# Nanobody mutations against a Clostridium phosphate acyltransferase

The target is a phosphate acyltransferase from Clostridium, possibly a single domain of it.

Target sequence: MDLMKSLWEKAKSDKKKIVLAEGEEERNIEGCSKILKNELAHMILIGNKEKINETAKKLNVSIDRAEIIDPQTSEKVSTNTKEFYELRKHKGVTMEKAEQIVKDPIYFATMMVKMKDADGLVSG

Starting nanobody, numbered sequentially along the chain: QVQLVESGGGSVQAGGSLRLSCAASGNTFSVLTMGWFRQGPGKEREGVASIRRSNGKTYYTDSVKGRFTISQDNAKNTIYLQMNSLKPEDTAMYFCAGLDYPSDEPVKVGDFDYWGRGTQVTVSS

In silico complex, binder last:
Amino acid sequence: MDLMKSLWEKAKSDKKKIVLAEGEEERNIEGCSKILKNELAHMILIGNKEKINETAKKLNVSIDRAEIIDPQTSEKVSTNTKEFYELRKHKGVTMEKAEQIVKDPIYFATMMVKMKDADGLVSG
Amino acid sequence: QVQLVESGGGSVQAGGSLRLSCAASGNTFSVLTMGWFRQGPGKEREGVASIRRSNGKTYYTDSVKGRFTISQDNAKNTIYLQMNSLKPEDTAMYFCAGLDYPSDEPVKVGDFDYWGRGTQVTVSS
Repeated sequence: MDLMKSLWEKAKSDKKKIVLAEGEEERNIEGCSKILKNELAHMILIGNKEKINETAKKLNVSIDRAEIIDPQTSEKVSTNTKEFYELRKHKGVTMEKAEQIVKDPIYFATMMVKMKDADGLVSG
Repeated sequence: QVQLVESGGGSVQAGGSLRLSCAASGNTFSVLTMGWFRQGPGKEREGVASIRRSNGKTYYTDSVKGRFTISQDNAKNTIYLQMNSLKPEDTAMYFCAGLDYPSDEPVKVGDFDYWGRGTQVTVSS
């Protein structure tokens, strides 16, 4: 009890930016709503915006304060694709293959943390 | 820095079973695919099985389908290879390997960046 309260107060005083790689999943949307309600972190949901909002409405939870990023259409796809390709072109990876990989929600979220666009990642 | 440590190798009679483990440590956050490779006497290293850690999707080389099962315990950063119905031709040094992106393709040696030191499996007739 006292340890949990202490951890929550630390989170509120220094909100980290947490990315949920499978932002379309019901359990992740529910968790996101609870974190936002308790002001524990800044939240990013990876996925299709329409599907995420429809699912939140179905669950009767609020995610209005969450950022939603669609890896299929993100402006970062071009930059991420080039970086992926440059690091792996010696292994025969093509730009086309690189683009498909960087659009993967788990990979996209992982890169956000590596590039310090987010502080942490939850996946699974 | 990612370190991969295999265990569970040994000697077994044909028809027997072994379970290999590979524990990953260090900056495992970005290791998104893991797999097992093997190298038999006088042979090139070949892929055996792989698993995409985020969703558990697996791939197997044809010679082990139905006999070997790759699995994971992400809480322990560990993958396993359950090897059943072992044959003398399964005798090899078995290596754990990791990759920092998700892969849906057949297991290929050249794709993997992180490697363990290997564990020996010997199957006698």

All structures and binding effects here are predictions from computed models, not measurements.

## E105D

Problem: The starting design is the first reference. What happens when E105D shortens an acidic side chain in its CDR3?

Solution: Predicted affinity is essentially unchanged, and the reference stays. Glu105 forms a salt bridge with target Lys97, whereas Asp105 finds no lasting partner, suggesting that this bridge contributes little.

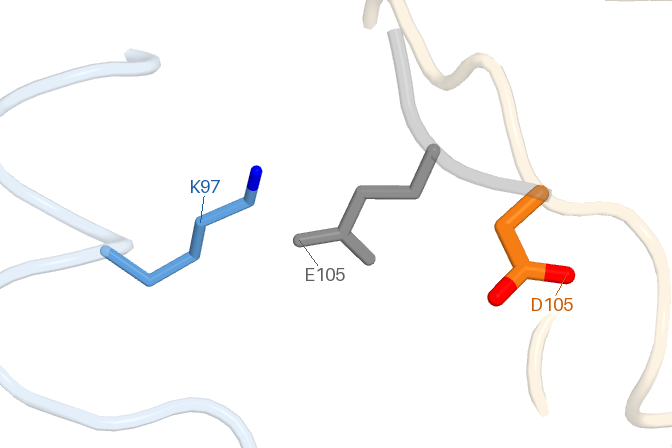
E105D beside target Lys97, with the old side chain gray, the new one orange and target residues blue. The close-ups each come from a single predicted structure, whose polar contacts are dashed; only those that persist from model to model count as bonds in the text.

## L32V

Problem: How does L32V, a smaller hydrophobic residue in CDR1, fare?

Solution: Predicted affinity falls sharply. Leu32 rests against target Ile106 and Tyr107, but the variant cannot be placed reliably on the target. Valine may be too short to reach that patch.

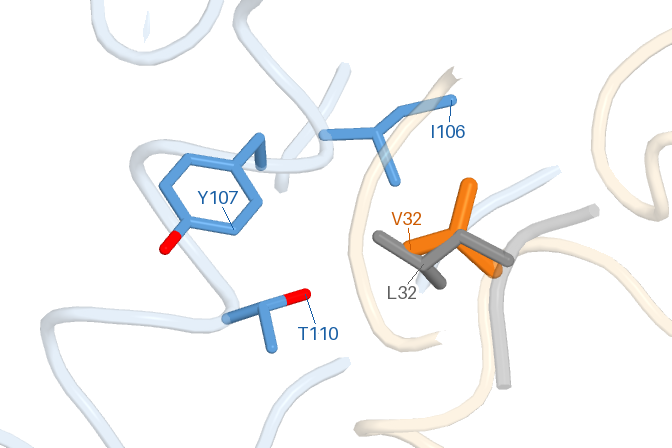
L32V with target Ile106, Tyr107 and Thr110.

## S30Y, L32K and G110D

Problem: What follows from combining S30Y and L32K in CDR1 with G110D in CDR3?

Solution: Predicted affinity increases, and this variant becomes the reference. Tyr30 lies against target Thr110 and Lys114, which serine only grazes. Lys32 keeps the contact with target Ile106 and trades Tyr107 for packing and a hydrogen bond with Thr110.

In CDR3, Asp110 turns a marginal contact with target Lys91 into a backbone hydrogen bond, and binder Pro102 gains contact with target Ile106. The mutations arrive together, so this comparison credits none individually.

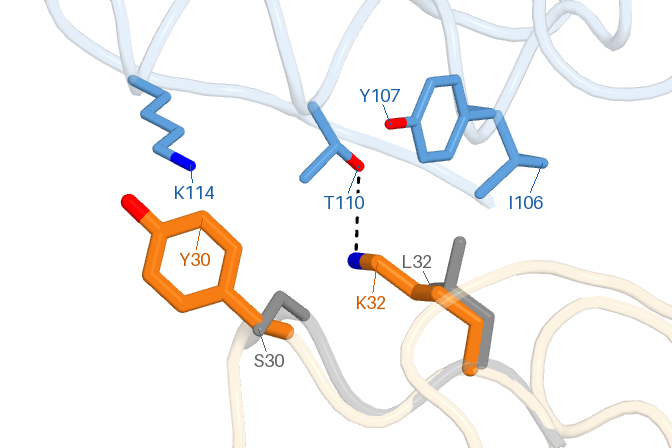
L32K and S30Y with target Ile106, Tyr107, Thr110 and Lys114.

## Y30H

Problem: What does Y30H, a smaller ring in CDR1, do?

Solution: Predicted affinity decreases, so Tyr30 stays. Both rings lie against target Thr110 and Lys114, and the contacts alone do not explain the difference. Tyrosine may cover that surface more fully.

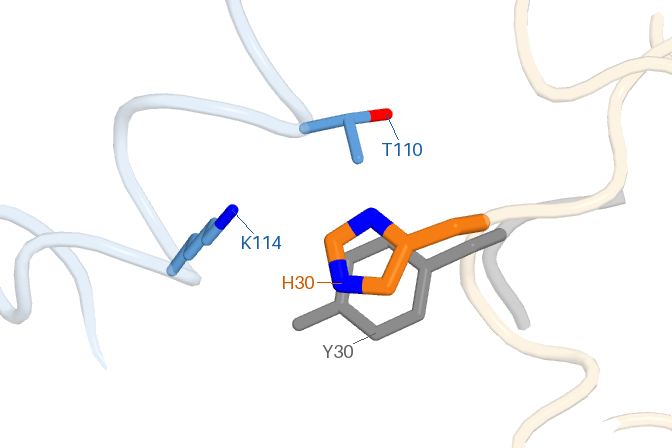
Y30H with target Thr110 and Lys114.

## K32N, S103D and E105D

Problem: What if K32N in CDR1 accompanies S103D and E105D in CDR3?

Solution: There is a large fall in predicted affinity, and no dependable binding geometry emerges. In the reference, Lys32 contacts target Ile106 and Thr110, Glu105 pairs with target Lys97, and Ser103 has no stable partner. The loss cannot be apportioned from this variant alone.

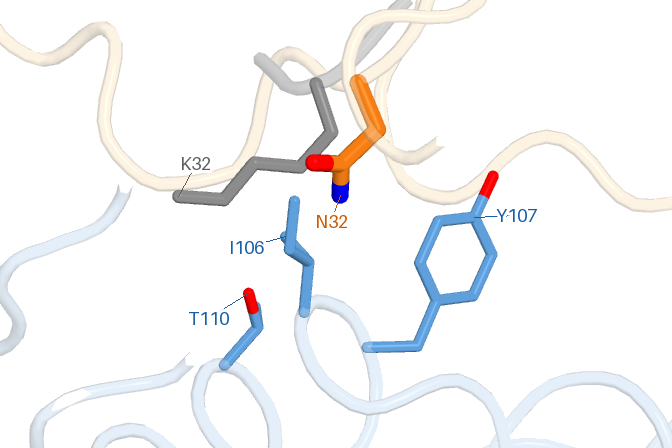
K32N with target Ile106, Tyr107 and Thr110.

## Y30S, K32Q and E105D

Problem: How do Y30S and K32Q in CDR1 perform alongside E105D in CDR3?

Solution: Predicted affinity decreases steeply, leaving the new contacts uncertain. The variant replaces two side chains that together cover target Ile106, Thr110 and Lys114, and shortens the partner of target Lys97. The CDR1 mutations are the likelier cause, since E105D alone is neutral in the starting design.

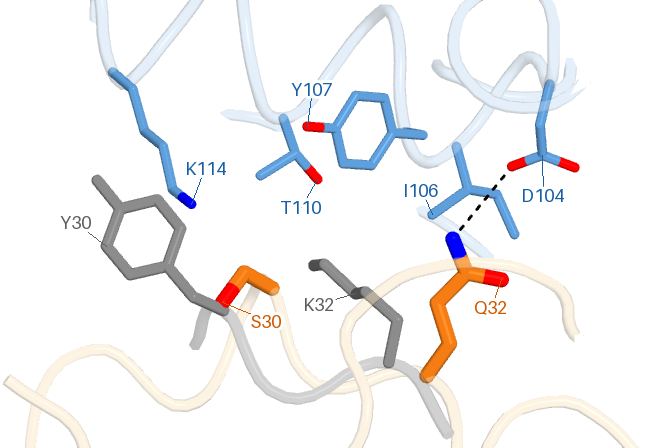
K32Q and Y30S with target Asp104, Ile106, Tyr107, Thr110 and Lys114.

## K32N

Problem: What does the CDR1 mutation K32N do by itself?

Solution: Predicted affinity falls far below the reference, with no convincing placement. Short, polar asparagine probably cannot reproduce lysine's packing against target Ile106 and Thr110. This mutation could by itself account for the loss seen with S103D and E105D.

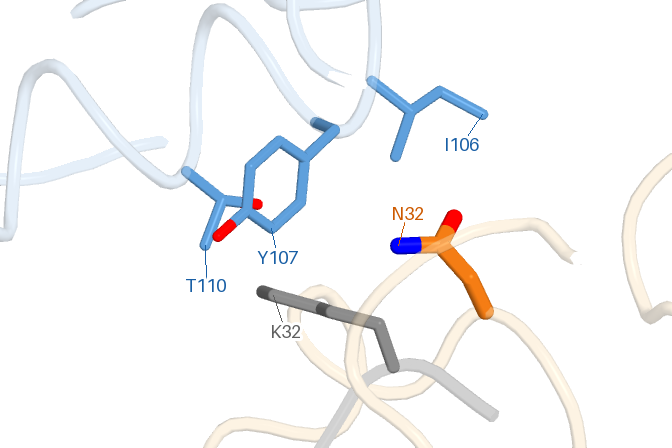
K32N with target Ile106, Tyr107 and Thr110.

## F29L

Problem: What happens when F29L swaps an aromatic CDR1 residue for an aliphatic one?

Solution: Predicted affinity decreases greatly. Phe29 sits on target Thr110, Val113 and Leu121, where a helix meets a strand. The leucine variant has no trustworthy bound model, which suggests that hydrophobicity without the broad ring is not enough.

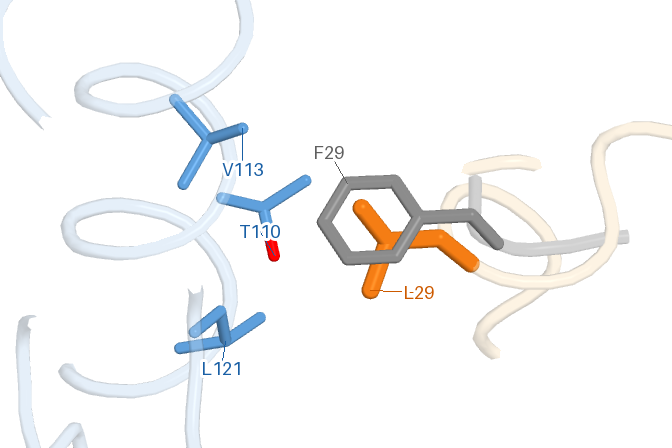
F29L with target Thr110, Val113 and Leu121.

## Y101N

Problem: How does the design respond to Y101N, a small amide in CDR3?

Solution: Predicted affinity falls steeply, and the binding orientation becomes uncertain. Binder Tyr101 nestles among target Phe84, Arg88, Ile101 and Tyr107. Asparagine probably offers too little nonpolar surface to fill that space.

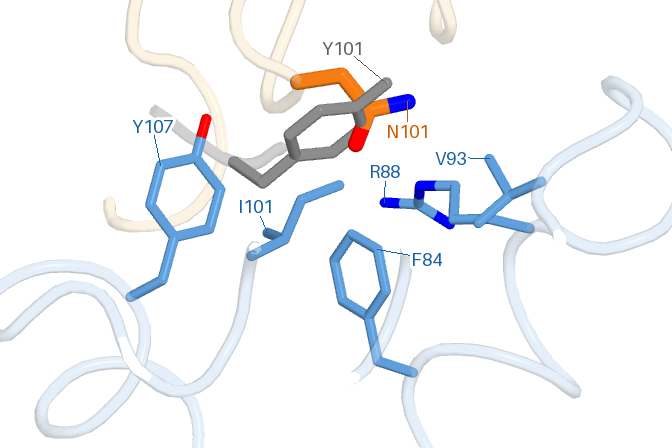
Y101N with target Phe84, Arg88, Val93, Ile101 and Tyr107.

## K32Y

Problem: What is the effect of K32Y, another aromatic ring in CDR1?

Solution: The result is a large decrease in predicted affinity. Lys32 fits against target Ile106 and hydrogen-bonds to Thr110, while the tyrosine's contacts cannot be assigned. With leucine and lysine accommodated, but not valine, asparagine or tyrosine, the site seems to prefer aliphatic reach without a bulky ring.

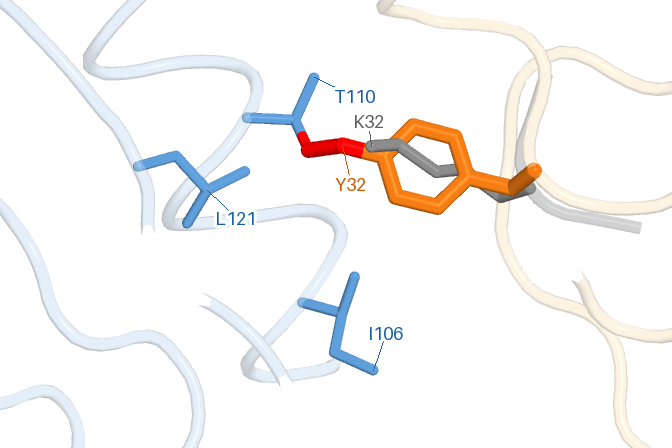
K32Y with target Ile106, Thr110 and Leu121.

## F29N

Problem: What if F29N makes this CDR1 position polar?

Solution: Predicted affinity falls heavily, and no clear complex emerges. An amide is probably a poor substitute for the phenyl ring on target Thr110, Val113 and Leu121, a largely nonpolar patch.

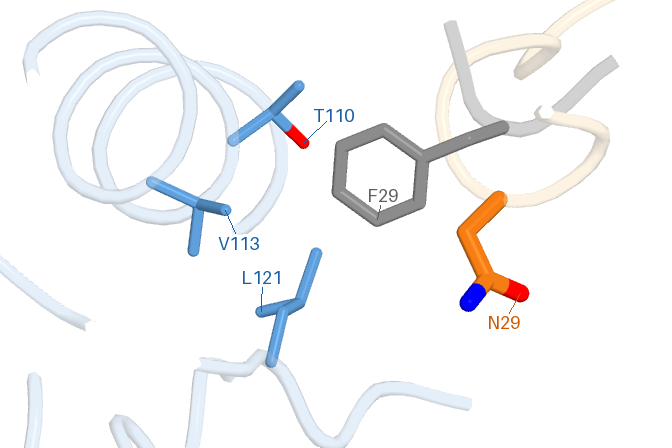
F29N with target Thr110, Val113 and Leu121.

## S54F, P102F and D113Y

Problem: What comes of adding aromatics through S54F in CDR2 and P102F and D113Y in CDR3?

Solution: Predicted affinity decreases sharply, with the variant's placement unresolved. In the reference, Ser54 touches target Ile106, Pro102 meets target Asp104, Ile106 and Tyr107, and Asp113 forms salt bridges with target Arg88 and Lys91. Crowding, lost charge pairing or both could be responsible.

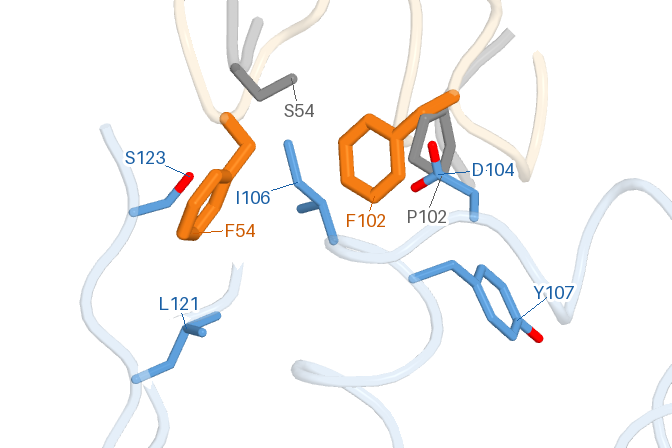
P102F and S54F with target Asp104, Ile106, Tyr107, Leu121 and Ser123.

## P102K

Problem: How does P102K, a flexible, positive side chain in CDR3, fare?

Solution: Predicted affinity falls by a wide margin. Pro102 fits against target Asp104, Ile106 and Tyr107, and despite that nearby acid, lysine yields no reliable arrangement. Proline's compact ring may both suit the surface and hold the loop in shape.

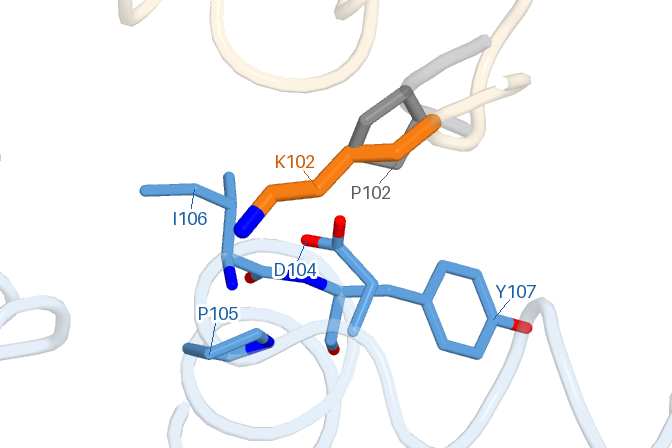
P102K, laid onto the reference's pose, with target Asp104, Pro105, Ile106 and Tyr107.

## D100E

Problem: What happens when D100E lengthens an acidic side chain in CDR3?

Solution: Predicted affinity rises, making this variant the reference. Asp100 pairs with target Arg88 in the starting design, but only skims Arg88 and Tyr107 in the outgoing reference. Glu100 makes the salt bridge again, plausibly through its extra reach.

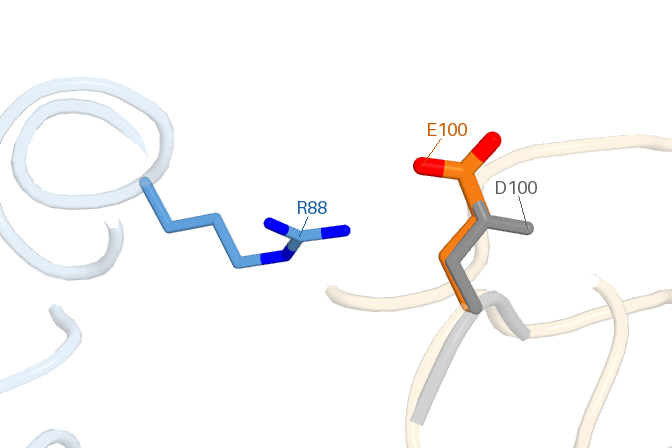
D100E with target Arg88.

## F29Y, R52F and F112Y

Problem: What do F29Y in CDR1, R52F in CDR2 and F112Y in CDR3 do together?

Solution: Predicted affinity decreases greatly, and the new contacts are unknown. Tyr29 brings a hydroxyl to the ring that covers target Thr110, Val113 and Leu121, while R52F removes the charge that pairs with target Asp104. Binder Phe112 only brushes target Lys91, so the other two mutations seem likelier causes, though neither is isolated.

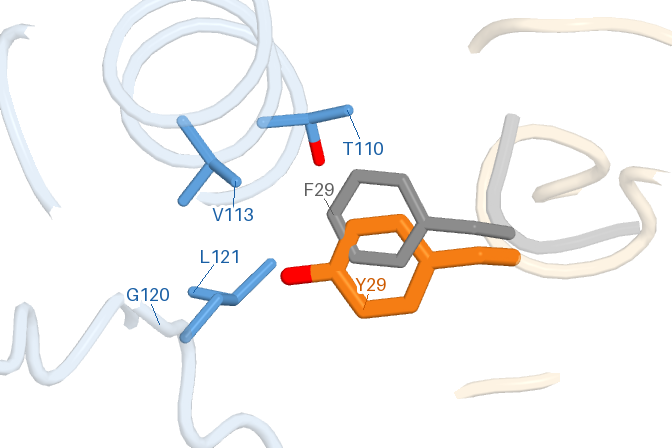
F29Y with target Thr110, Val113, Gly120 and Leu121.

## D111E

Problem: What is the effect of D111E, which extends a CDR3 acid by one carbon?

Solution: Predicted affinity increases, and the variant takes over as the reference. Asp111 hardly reaches target Lys91, whereas Glu111 makes a backbone hydrogen bond to target Arg88 and a salt bridge with Lys97. Binder Glu100 loses its bridge to Arg88, but the gains apparently outweigh that.

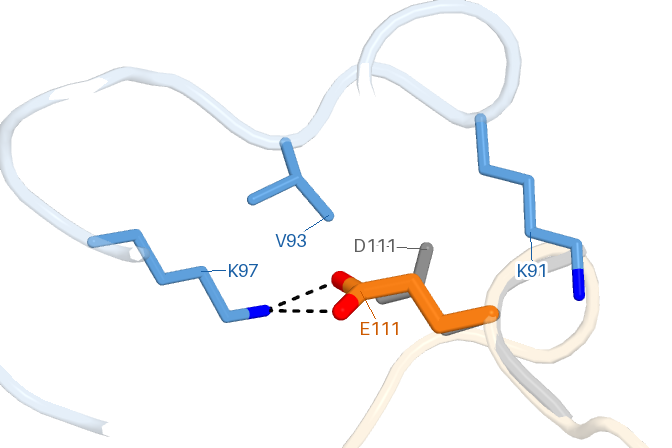
D111E with target Lys91, Val93 and Lys97.

## Y30S

Problem: What happens when Y30S alone returns this CDR1 position to serine?

Solution: Predicted affinity falls, so Tyr30 is kept. Ser30 hydrogen-bonds to target Lys114, and binder Glu100 regains its bridge to target Arg88. These apparently do not make up for losing the ring's packing against target Thr110 and Lys114.

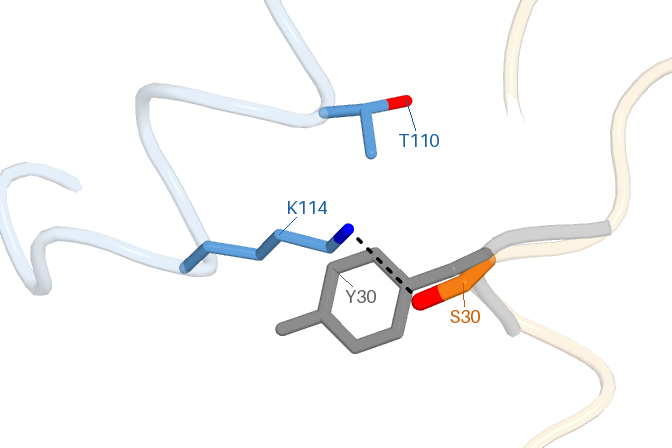
Y30S with target Thr110 and Lys114.

## S30Y, L32K, D100E, G110D and D111E together

The best design carries these five mutations. Its predicted affinity is far above that of the start, and its interface is modelled with confidence.

Its sequence: QVQLVESGGGSVQAGGSLRLSCAASGNTFYVKTMGWFRQGPGKEREGVASIRRSNGKTYYTDSVKGRFTISQDNAKNTIYLQMNSLKPEDTAMYFCAGLEYPSDEPVKVDEFDYWGRGTQVTVSS

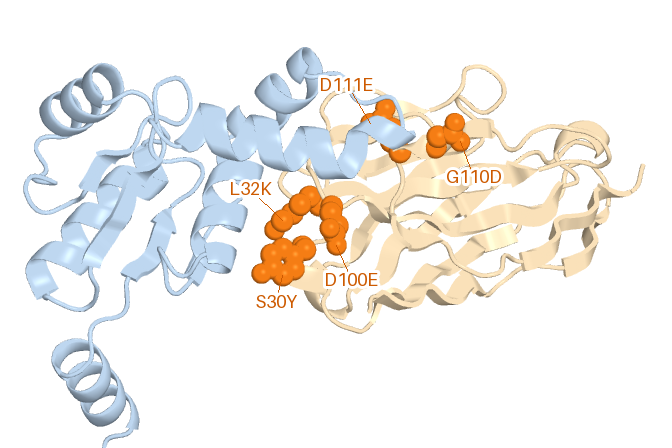
The whole complex, with the target pale blue, the binder pale orange and the mutated side chains as orange spheres.

## What this target wants from a binder

The predictions favor aromatic packing at three binder positions: Phe29 on target Thr110, Val113 and Leu121; Tyr30 on target Thr110 and Lys114; and Tyr101 among target Phe84, Arg88, Ile101 and Tyr107. Around target Ile106 and Tyr107, they favor a side chain with aliphatic reach at position 32, such as lysine, and a compact proline at 102.

They also favor CDR3 acids facing target Arg88, Lys91 and Lys97. Glutamate does better than aspartate at 100 and 111, although Glu111 and Asp113 hold the salt bridges in the best design. Binder Arg52 pairs with target Asp104, but neither Arg52 nor Asp113 is tested alone. The binder's own Asp104 lies near that same target acid, a possible repulsion that remains untested.

The predictions argue against shrinking the three aromatics, placing a short side chain or a bulky ring at 32, or replacing Pro102 with a large residue.